Target, a YlxR family protein from Bacteria candidate phyla: MPKHQPIRTCIATGVKKPKNELVRLVRLQDEKTGKELVKVDPKGKLRGRGASLDATLEAFDLALKKKAIERALKLERKLTPPETEQLRTDFQEVIDERNFRQGNKVVRFKISKEELDAKLENHQGS

Starting binder, a nanobody (VHH) numbered sequentially along its chain: EVQLVESGGGLVQPGGSLRLSCAASGRTSGILIIGWFRQAPGQEREFVALIFRSNGRTDYSDSAKGRFTISRDNAKNTVYLQMNSLKPEDTGVYFCAARVFERRSMIYWGQGTQVTVSS

Structure prediction before any mutation:
């Protein structure tokens, strides 16, 4: 990591990691209804009370079991099953995007790793 | 199993444009994400752009934002990278990659296409 990041704690598991290795959830207010909303905020740009989770579905599901999301965000109500289902889908999308960006190490190449490495070396001389 | 074939690379002047294509074939129904990476000599492979199969959402690296556009043609199982305002720093081998969920999550890679930006 070329940039320094503050350390945050996962609300479900207690693991401590740089902020960019966790996924932020944020409490917002729906402007039309005034109702509390919870959103996934992977870039940290939304304003509101936040909570961090380790970037795994295991941590997310544990947070649901413990009611940790409601507690950490100090919600005035409980999340409904449709709301938790949507959050889980959004959370999974963040995990999938981050794994893709990092080039998952258990990747099957269409060509062998040796062939790929040779291709990169051949282009250096050009 | 998924096969990815890139095309569209070449030599271009600074400020020029290229459009890369990535044709996906095989068992493409499990593809979650298709995107592009690039690698310059002596450097690590870096992310450029991605598009989700399900909803078409895109994202870009900081270096690509504003200059590159990823898009898809679902009928052809093809993903494109339109690269505008090219700079010498964009030179490298561009790889198509697909994140696929079958029995487990996997990433498949194409063979790469060379892009050279030089006057």
């Amino acid at each position: 990591m070329p940039k320094h990041q503050p350390i945050r704690t996962c609300i479900a598991t207690g693991v401590k990691k740089p902020k960019n290795e966790l996924v932020r959830l944020v409490r917002l207010q729906d402007e039309k209804t005034g109702k509390e909303l919870v959103k996934v905020d992977p870039k940290g740009k939304l304003r509101g009370r936040g909570a961090s989770l380790d970037a795994t579905l295991e941590a997310f599901d544990l947070a649901l079991k413990k009611k940790a999301i409601e507690r950490a965000l100090k919600l005035e109500r409980k999340l409904t099953p449709p709301e938790t289902e949507q959050l889980r889908t959004d959370f999974q999308e963040v995990i999938d995007e981050r794994n893709f960006r990092q080039g998952n190490k258990v990747v099957r190449f269409k060509i062998s790793k040796e062939e790929l490495d040779a291709k990169l070396e051949n282009h250096q001389g050009s | 199993e998924v096969q990815l074939v890139e095309s569209g690379g070449g030599l271009v002047q600074p400020g020029g444009s290229l459009r890369l294509s990535c044709a996906a074939s095989g068992r493409t129904s499990g593809i979650l994400i298709i995107g592009w990476f690039r690698q310059a000599p002596g450097q690590e492979r870096e992310f450029v752009a991605l598009i989700f199969r399900s909803n078409g959402r895109t994202d870009y690296s900081d270096s690509a934002k504003g200059r590159f556009t990823i898009s898809r043609d679902n009928a052809k199982n093809t993903v494109y990278l339109q690269m505008n305002s090219l700079k010498p720093e964009d030179t490298g081998v561009y790889f198509c990659a697909a994140r696929v969920f079958e029995r487990r999550s996997m990433i498949y890679w194409g063979q790469g296409t060379q892009v050279t930006v030089s006057s």

The site centres on a helical stretch of the target, where acidic Glu93, Asp96 and Glu97 lie beside aromatic Phe100 and basic Arg101. All structures and binding effects here come from computer prediction, not laboratory measurement. The starting binder, our initial lead, has no reliably modelled pose.

## Step 1: L32I

How would you characterise the effect of L32I on binding?

Prediction: Favourable; binding improves.

The binder now settles into a credible pose, with Ile32 of CDR1 against the target's Asp96. Isoleucine branches closer to the backbone than leucine, which may steady the loop. This variant becomes the current lead.

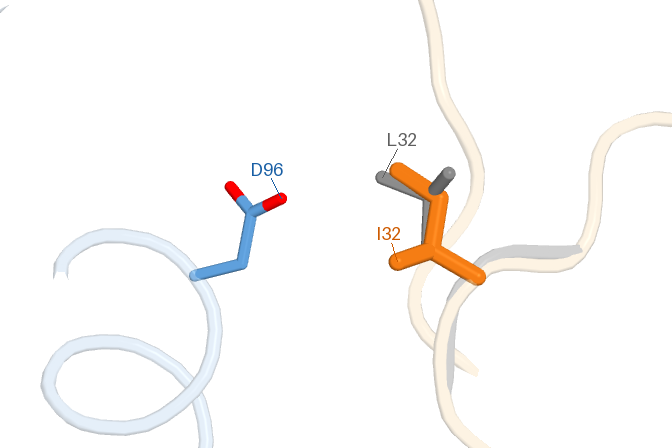
L32I beside the target's Asp96, with the old side chain gray, the new one orange and target residues blue. Dashes in these pictures mark polar contacts in a single prediction; the text follows the consensus of the predictions, so the two can differ.

## Step 2: L50F

Is L50F worth synthesizing for tighter binding?

Prediction: No, it probably binds far worse.

Leu50 in CDR2 rests against the target's Glu97 and Phe100. With phenylalanine, no convincing pose remains, perhaps because the ring is too bulky. The lead keeps leucine.

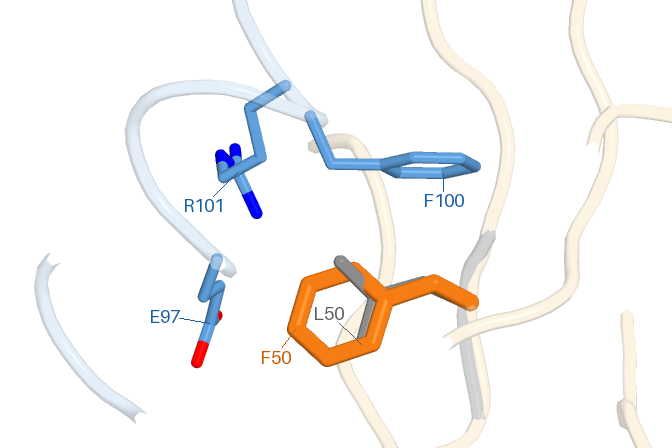
L50F on the earlier pose, near the target's Glu97, Phe100 and Arg101.

## Step 3: I33F

Does I33F improve binding?

Prediction: No, it makes binding much worse.

Ile33 in CDR1 nestles against the target's Asp96 and Phe100, and the variant cannot be placed confidently. Shape probably matters here more than added hydrophobic surface. Isoleucine stays.

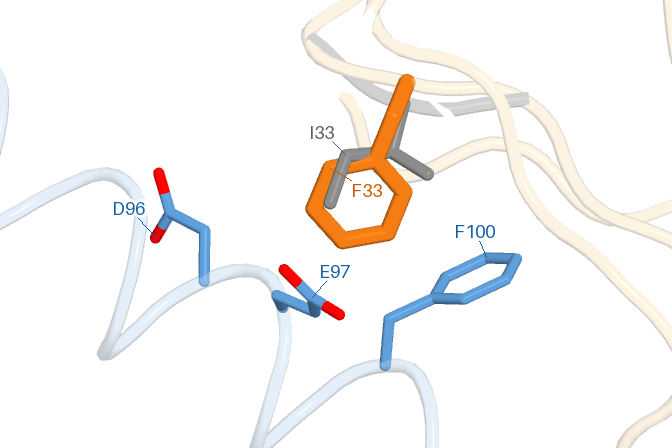
I33F on the earlier pose, near the target's Asp96, Glu97 and Phe100.

## Step 4: F52T and I107F

What do F52T and I107F together do to binding?

Prediction: Unfavourable; binding suffers.

In CDR2, Phe52 covers the target's Glu93 and Glu97, while the smaller threonine reaches only Glu97. In CDR3, position 107 keeps touching the target's Phe100 but trades Asn104 for Gly103.

The pose shifts, and the binder's Arg99 loses its salt bridge to Asp96. New hydrogen bonds, from binder Ser54 to Glu93 and the Tyr60 backbone to Arg101, apparently do not compensate. Neither swap is kept.

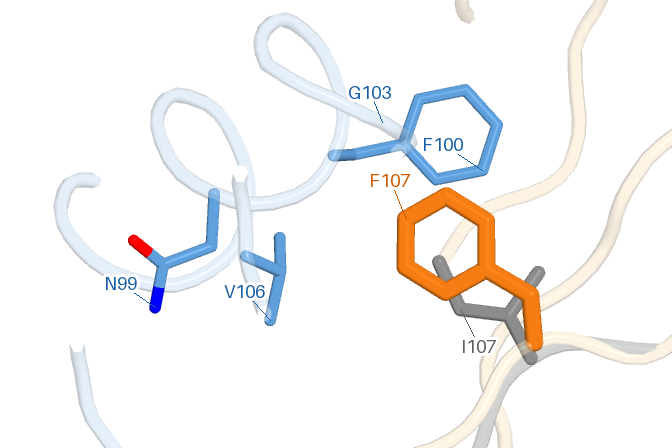
I107F near the target's Asn99, Phe100, Gly103 and Val106.

## Step 5: R99L and S105R

Would you make R99L with S105R to get tighter binding?

Prediction: Yes, it is likely worth it.

Both sit in CDR3. Arg99 touches the target's Phe100 and forms a salt bridge with Asp96, whereas Leu99 simply packs against Asp96. Ser105 has no lasting contact, but Arg105 takes over the salt bridge and also lies against Gln92.

The pose shifts, and the binder's Ile107 leaves Asn104. The acid may be better served from this new direction, though neither swap can be credited alone. Both enter the current lead.

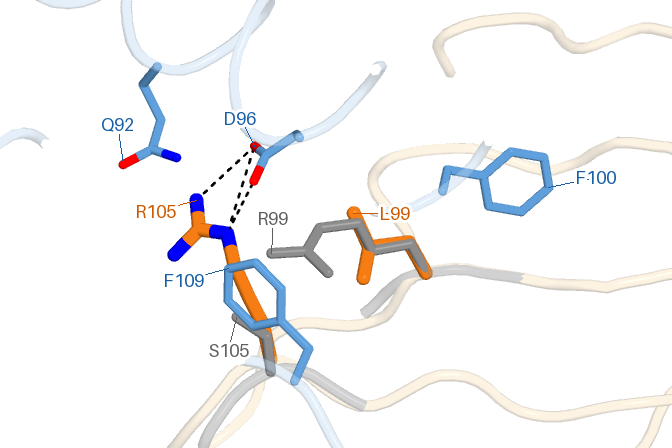
R99L and S105R near the target's Gln92, Asp96, Phe100 and Phe109.

## Step 6: G35S

Does G35S strengthen binding?

Prediction: No, it weakens binding greatly.

Gly35 in CDR1 only grazes the target's Phe100, yet serine leaves no dependable pose. The absence of a side chain may be what makes room for the ring. Glycine stays.

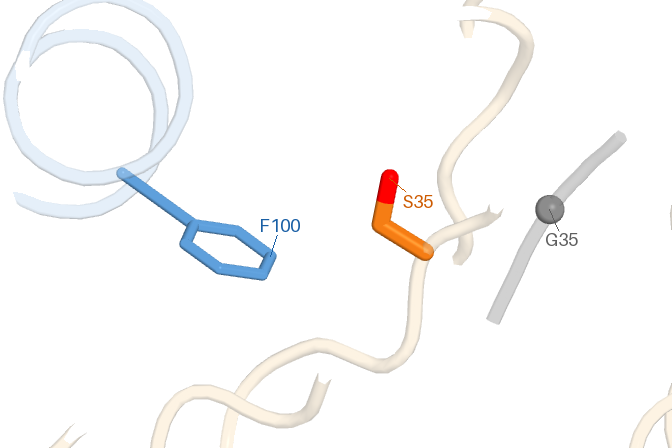
G35S beside the target's Phe100.

## Step 7: R57Y and A97L

How would you describe the effect of R57Y with A97L?

Prediction: Strongly unfavourable; binding suffers badly.

Arg57 in CDR2 forms salt bridges with the target's Glu93 and Glu97, and Ala97 in CDR3 touches Phe100. The variant has no trustworthy pose. Lost charge, added bulk or both could be responsible, and both swaps are dropped.

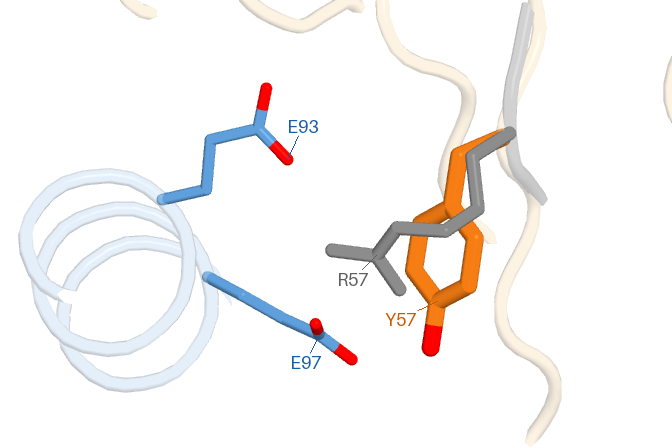
R57Y on the earlier pose, near the target's Glu93 and Glu97.

## Step 8: S29D

Is S29D worth making if the goal is tighter binding?

Prediction: Yes, probably.

Neither serine nor aspartate at this CDR1 position holds a steady contact with the target. The pose shifts, but the contacts do not explain the gain. Asp29 joins the current lead.

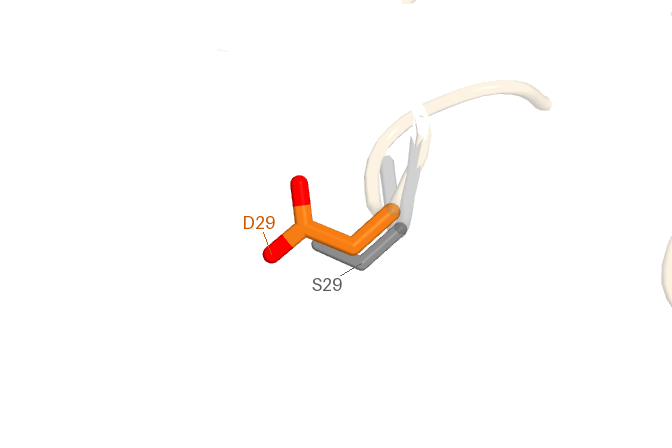
S29D, with no target residue close enough to draw.

## Step 9: A97Y

Does A97Y help binding?

Prediction: No, it makes binding much worse.

Like alanine, the binder's Tyr97 touches the target's Phe100, but the pose moves. With leucine in step 7 also part of a large loss, this suggests little spare room. Alanine stays.

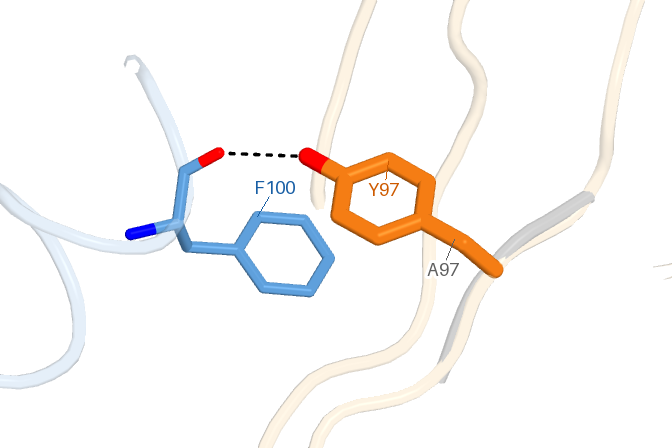
A97Y beside the target's Phe100.

## Step 10: I32L and R57P

What effect do I32L and R57P have on binding?

Prediction: Very unfavourable; binding drops sharply.

The binder gives up Ile32, which meets the target's Asp96, and Arg57, which pairs with Glu93 and Glu97. No reliable pose survives. Undoing step 1 might be enough, so we cannot isolate the cost of the uncharged, rigid proline. The current lead stands.

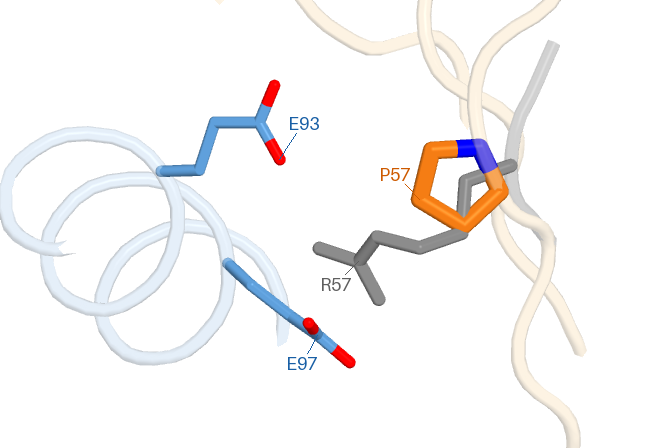
R57P on the earlier pose, near the target's Glu93 and Glu97.

## Step 11: G35T and D59E

Does G35T with D59E merit synthesis as a tighter binder?

Prediction: No, it probably binds far more weakly.

Threonine adds bulk where Gly35 skims the target's Phe100. Asp59 in CDR2 forms salt bridges with the target's Lys43 and Arg101 but sits near the like-charged Glu97, and glutamate lengthens that acid. The pose becomes uncertain. Given step 6, losing glycine could suffice, and neither swap is kept.

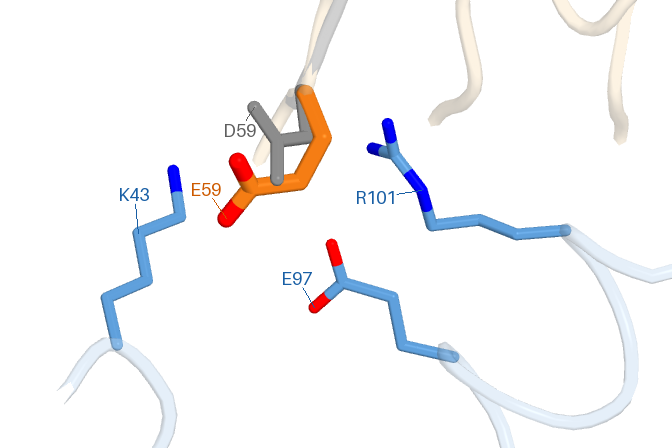
D59E on the earlier pose, near the target's Lys43, Glu97 and Arg101.

## Step 12: M106V

Does M106V improve binding?

Prediction: No, it is roughly neutral.

Met106 in CDR3 just brushes the target's Val106. The shorter replacement makes no stable contact, and the pose shifts. So faint a touch seems dispensable, but the lead keeps methionine.

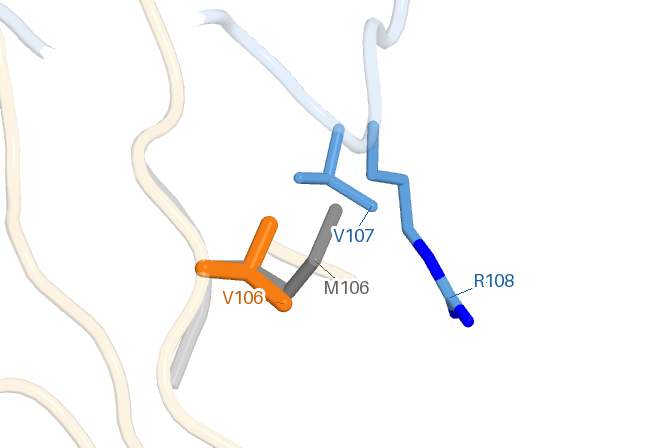
M106V near the target's Val107 and Arg108.

## Step 13: R103G

How would you characterise R103G?

Prediction: Neutral; binding is essentially unaltered.

This CDR3 position has no persistent target contact with either residue, so its charge probably contributes little. The current lead is unchanged.

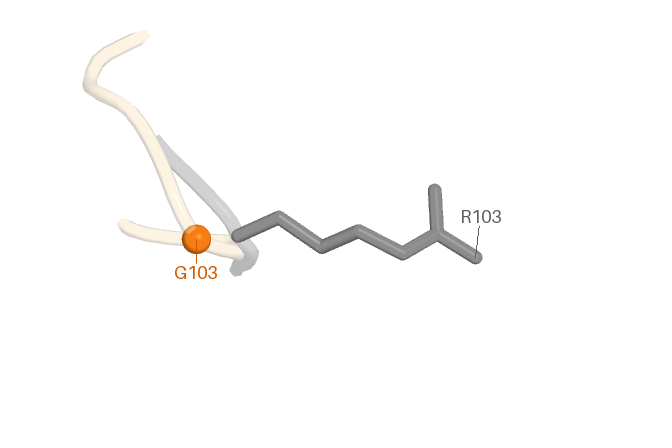
R103G, with no target residue near enough to show.

## Step 14: D59S and M106Q

Is D59S with M106Q worth synthesizing for tighter binding?

Prediction: Yes, it likely is.

The binder's Ser59 gives up aspartate's salt bridges to Lys43 and Arg101, but replaces repulsion from Glu97 with hydrogen bonds to Glu97 and Arg101. A hydroxyl can both donate and accept, which plausibly suits these oppositely charged neighbours.

The binder's Gln106 lies against Phe109, where methionine only brushed Val106, and its Tyr60 backbone gains a hydrogen bond to Arg101. The swaps' contributions cannot be separated, and both join the current lead.

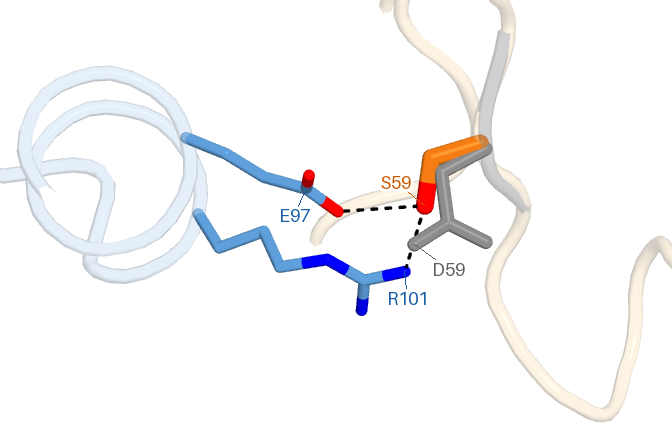
D59S beside the target's Glu97 and Arg101.

## Step 15: I33V and G35T

Do I33V and G35T improve binding?

Prediction: No, they make it far worse.

Valine trims the binder's Ile33, which touches Asp96 and Phe100, while threonine fills the space at Gly35. No confident placement emerges. Every variant lacking this glycine has lost its pose, so valine's own effect is unknown. Both swaps are discarded.

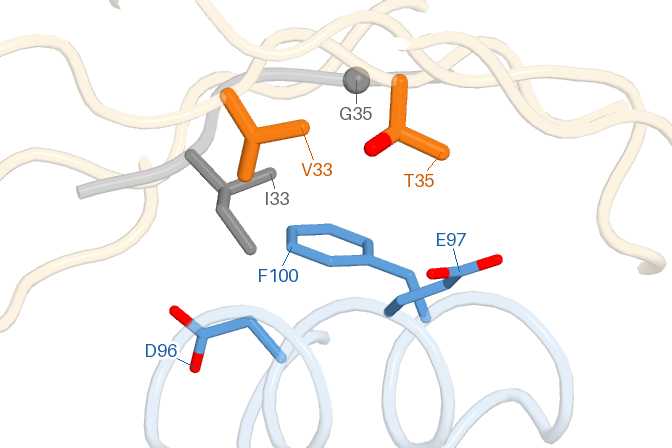
I33V and G35T near the target's Asp96, Glu97 and Phe100.

## Step 16: I33L and L50P

What do I33L and L50P together mean for binding?

Prediction: Unfavourable; binding weakens.

The binder's Leu33 keeps isoleucine's contact with Phe100 but loses Asp96, while Pro50, like leucine, touches Glu97 and Phe100. The pose shifts: framework Phe37 leaves the target's Arg101 and Gly103 for Asn104, which the binder's Arg45 also engages, and Tyr60 loses its backbone hydrogen bond to Arg101. Either swap could be reseating the binder less snugly, and neither is kept.

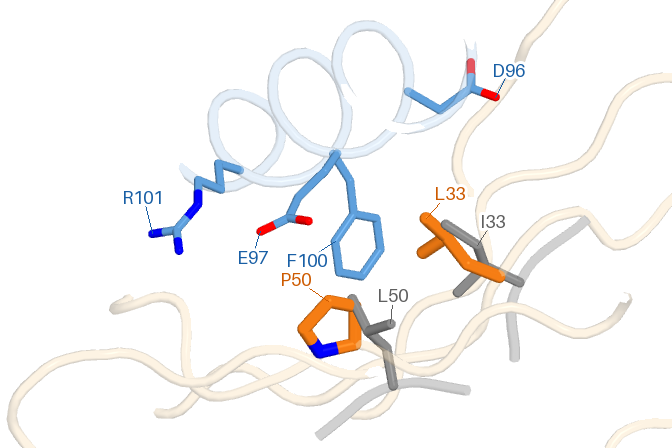
I33L and L50P near the target's Asp96, Glu97, Phe100 and Arg101.

## The overall best design

The lead from step 14 is best, carrying S29D, L32I, D59S, R99L, S105R and M106Q. It has a confidently modelled interface and is predicted to bind far better than the start.

Final sequence: EVQLVESGGGLVQPGGSLRLSCAASGRTDGIIIIGWFRQAPGQEREFVALIFRSNGRTSYSDSAKGRFTISRDNAKNTVYLQMNSLKPEDTGVYFCAALVFERRRQIYWGQGTQVTVSS

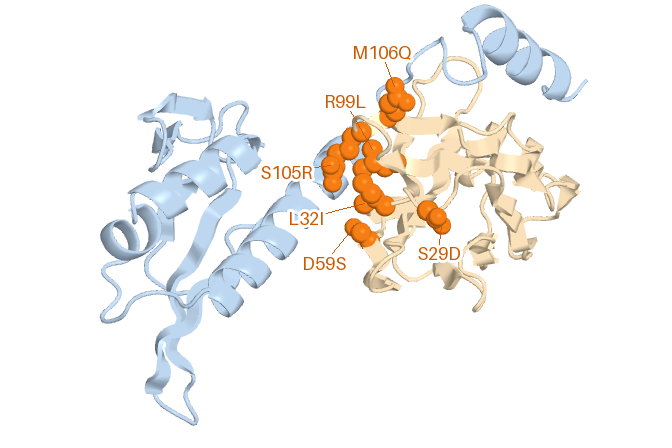
The final complex, with the target pale blue, the binder pale orange and side chains that differ from the start as orange spheres.

## What does this target want?

The predictions favor a close-fitting hydrophobic cradle for the target's Phe100, built from the binder's Ile33, Phe37, Phe47, Leu50 and Ala97, with Gly35 leaving room. Avoid rings at 33, 50 and 97, and any side chain at 35.

Along the target's acidic face, the favored design pairs Arg57 with Glu93 and Glu97, and Arg105 with Asp96. The binder's Ile32 and Leu99 pack against Asp96, Phe52 covers the glutamates, and Asn55 hydrogen-bonds to Glu93. Between the target's Glu97 and Arg101, a small neutral hydroxyl at binder position 59 appears preferable to an acid, although it arrives together with Gln106.

Farther out, the binder's Gln106 meets Phe109, and framework Phe95, Gln111, Gln39, Gln114 and Pro41 meet the target's Leu116, Lys119, Leu120, His123 and Gln124, respectively. Those framework contacts are untested by swaps. Binder position 103 looks tolerant, while Asp29 is favored for reasons the contacts do not reveal.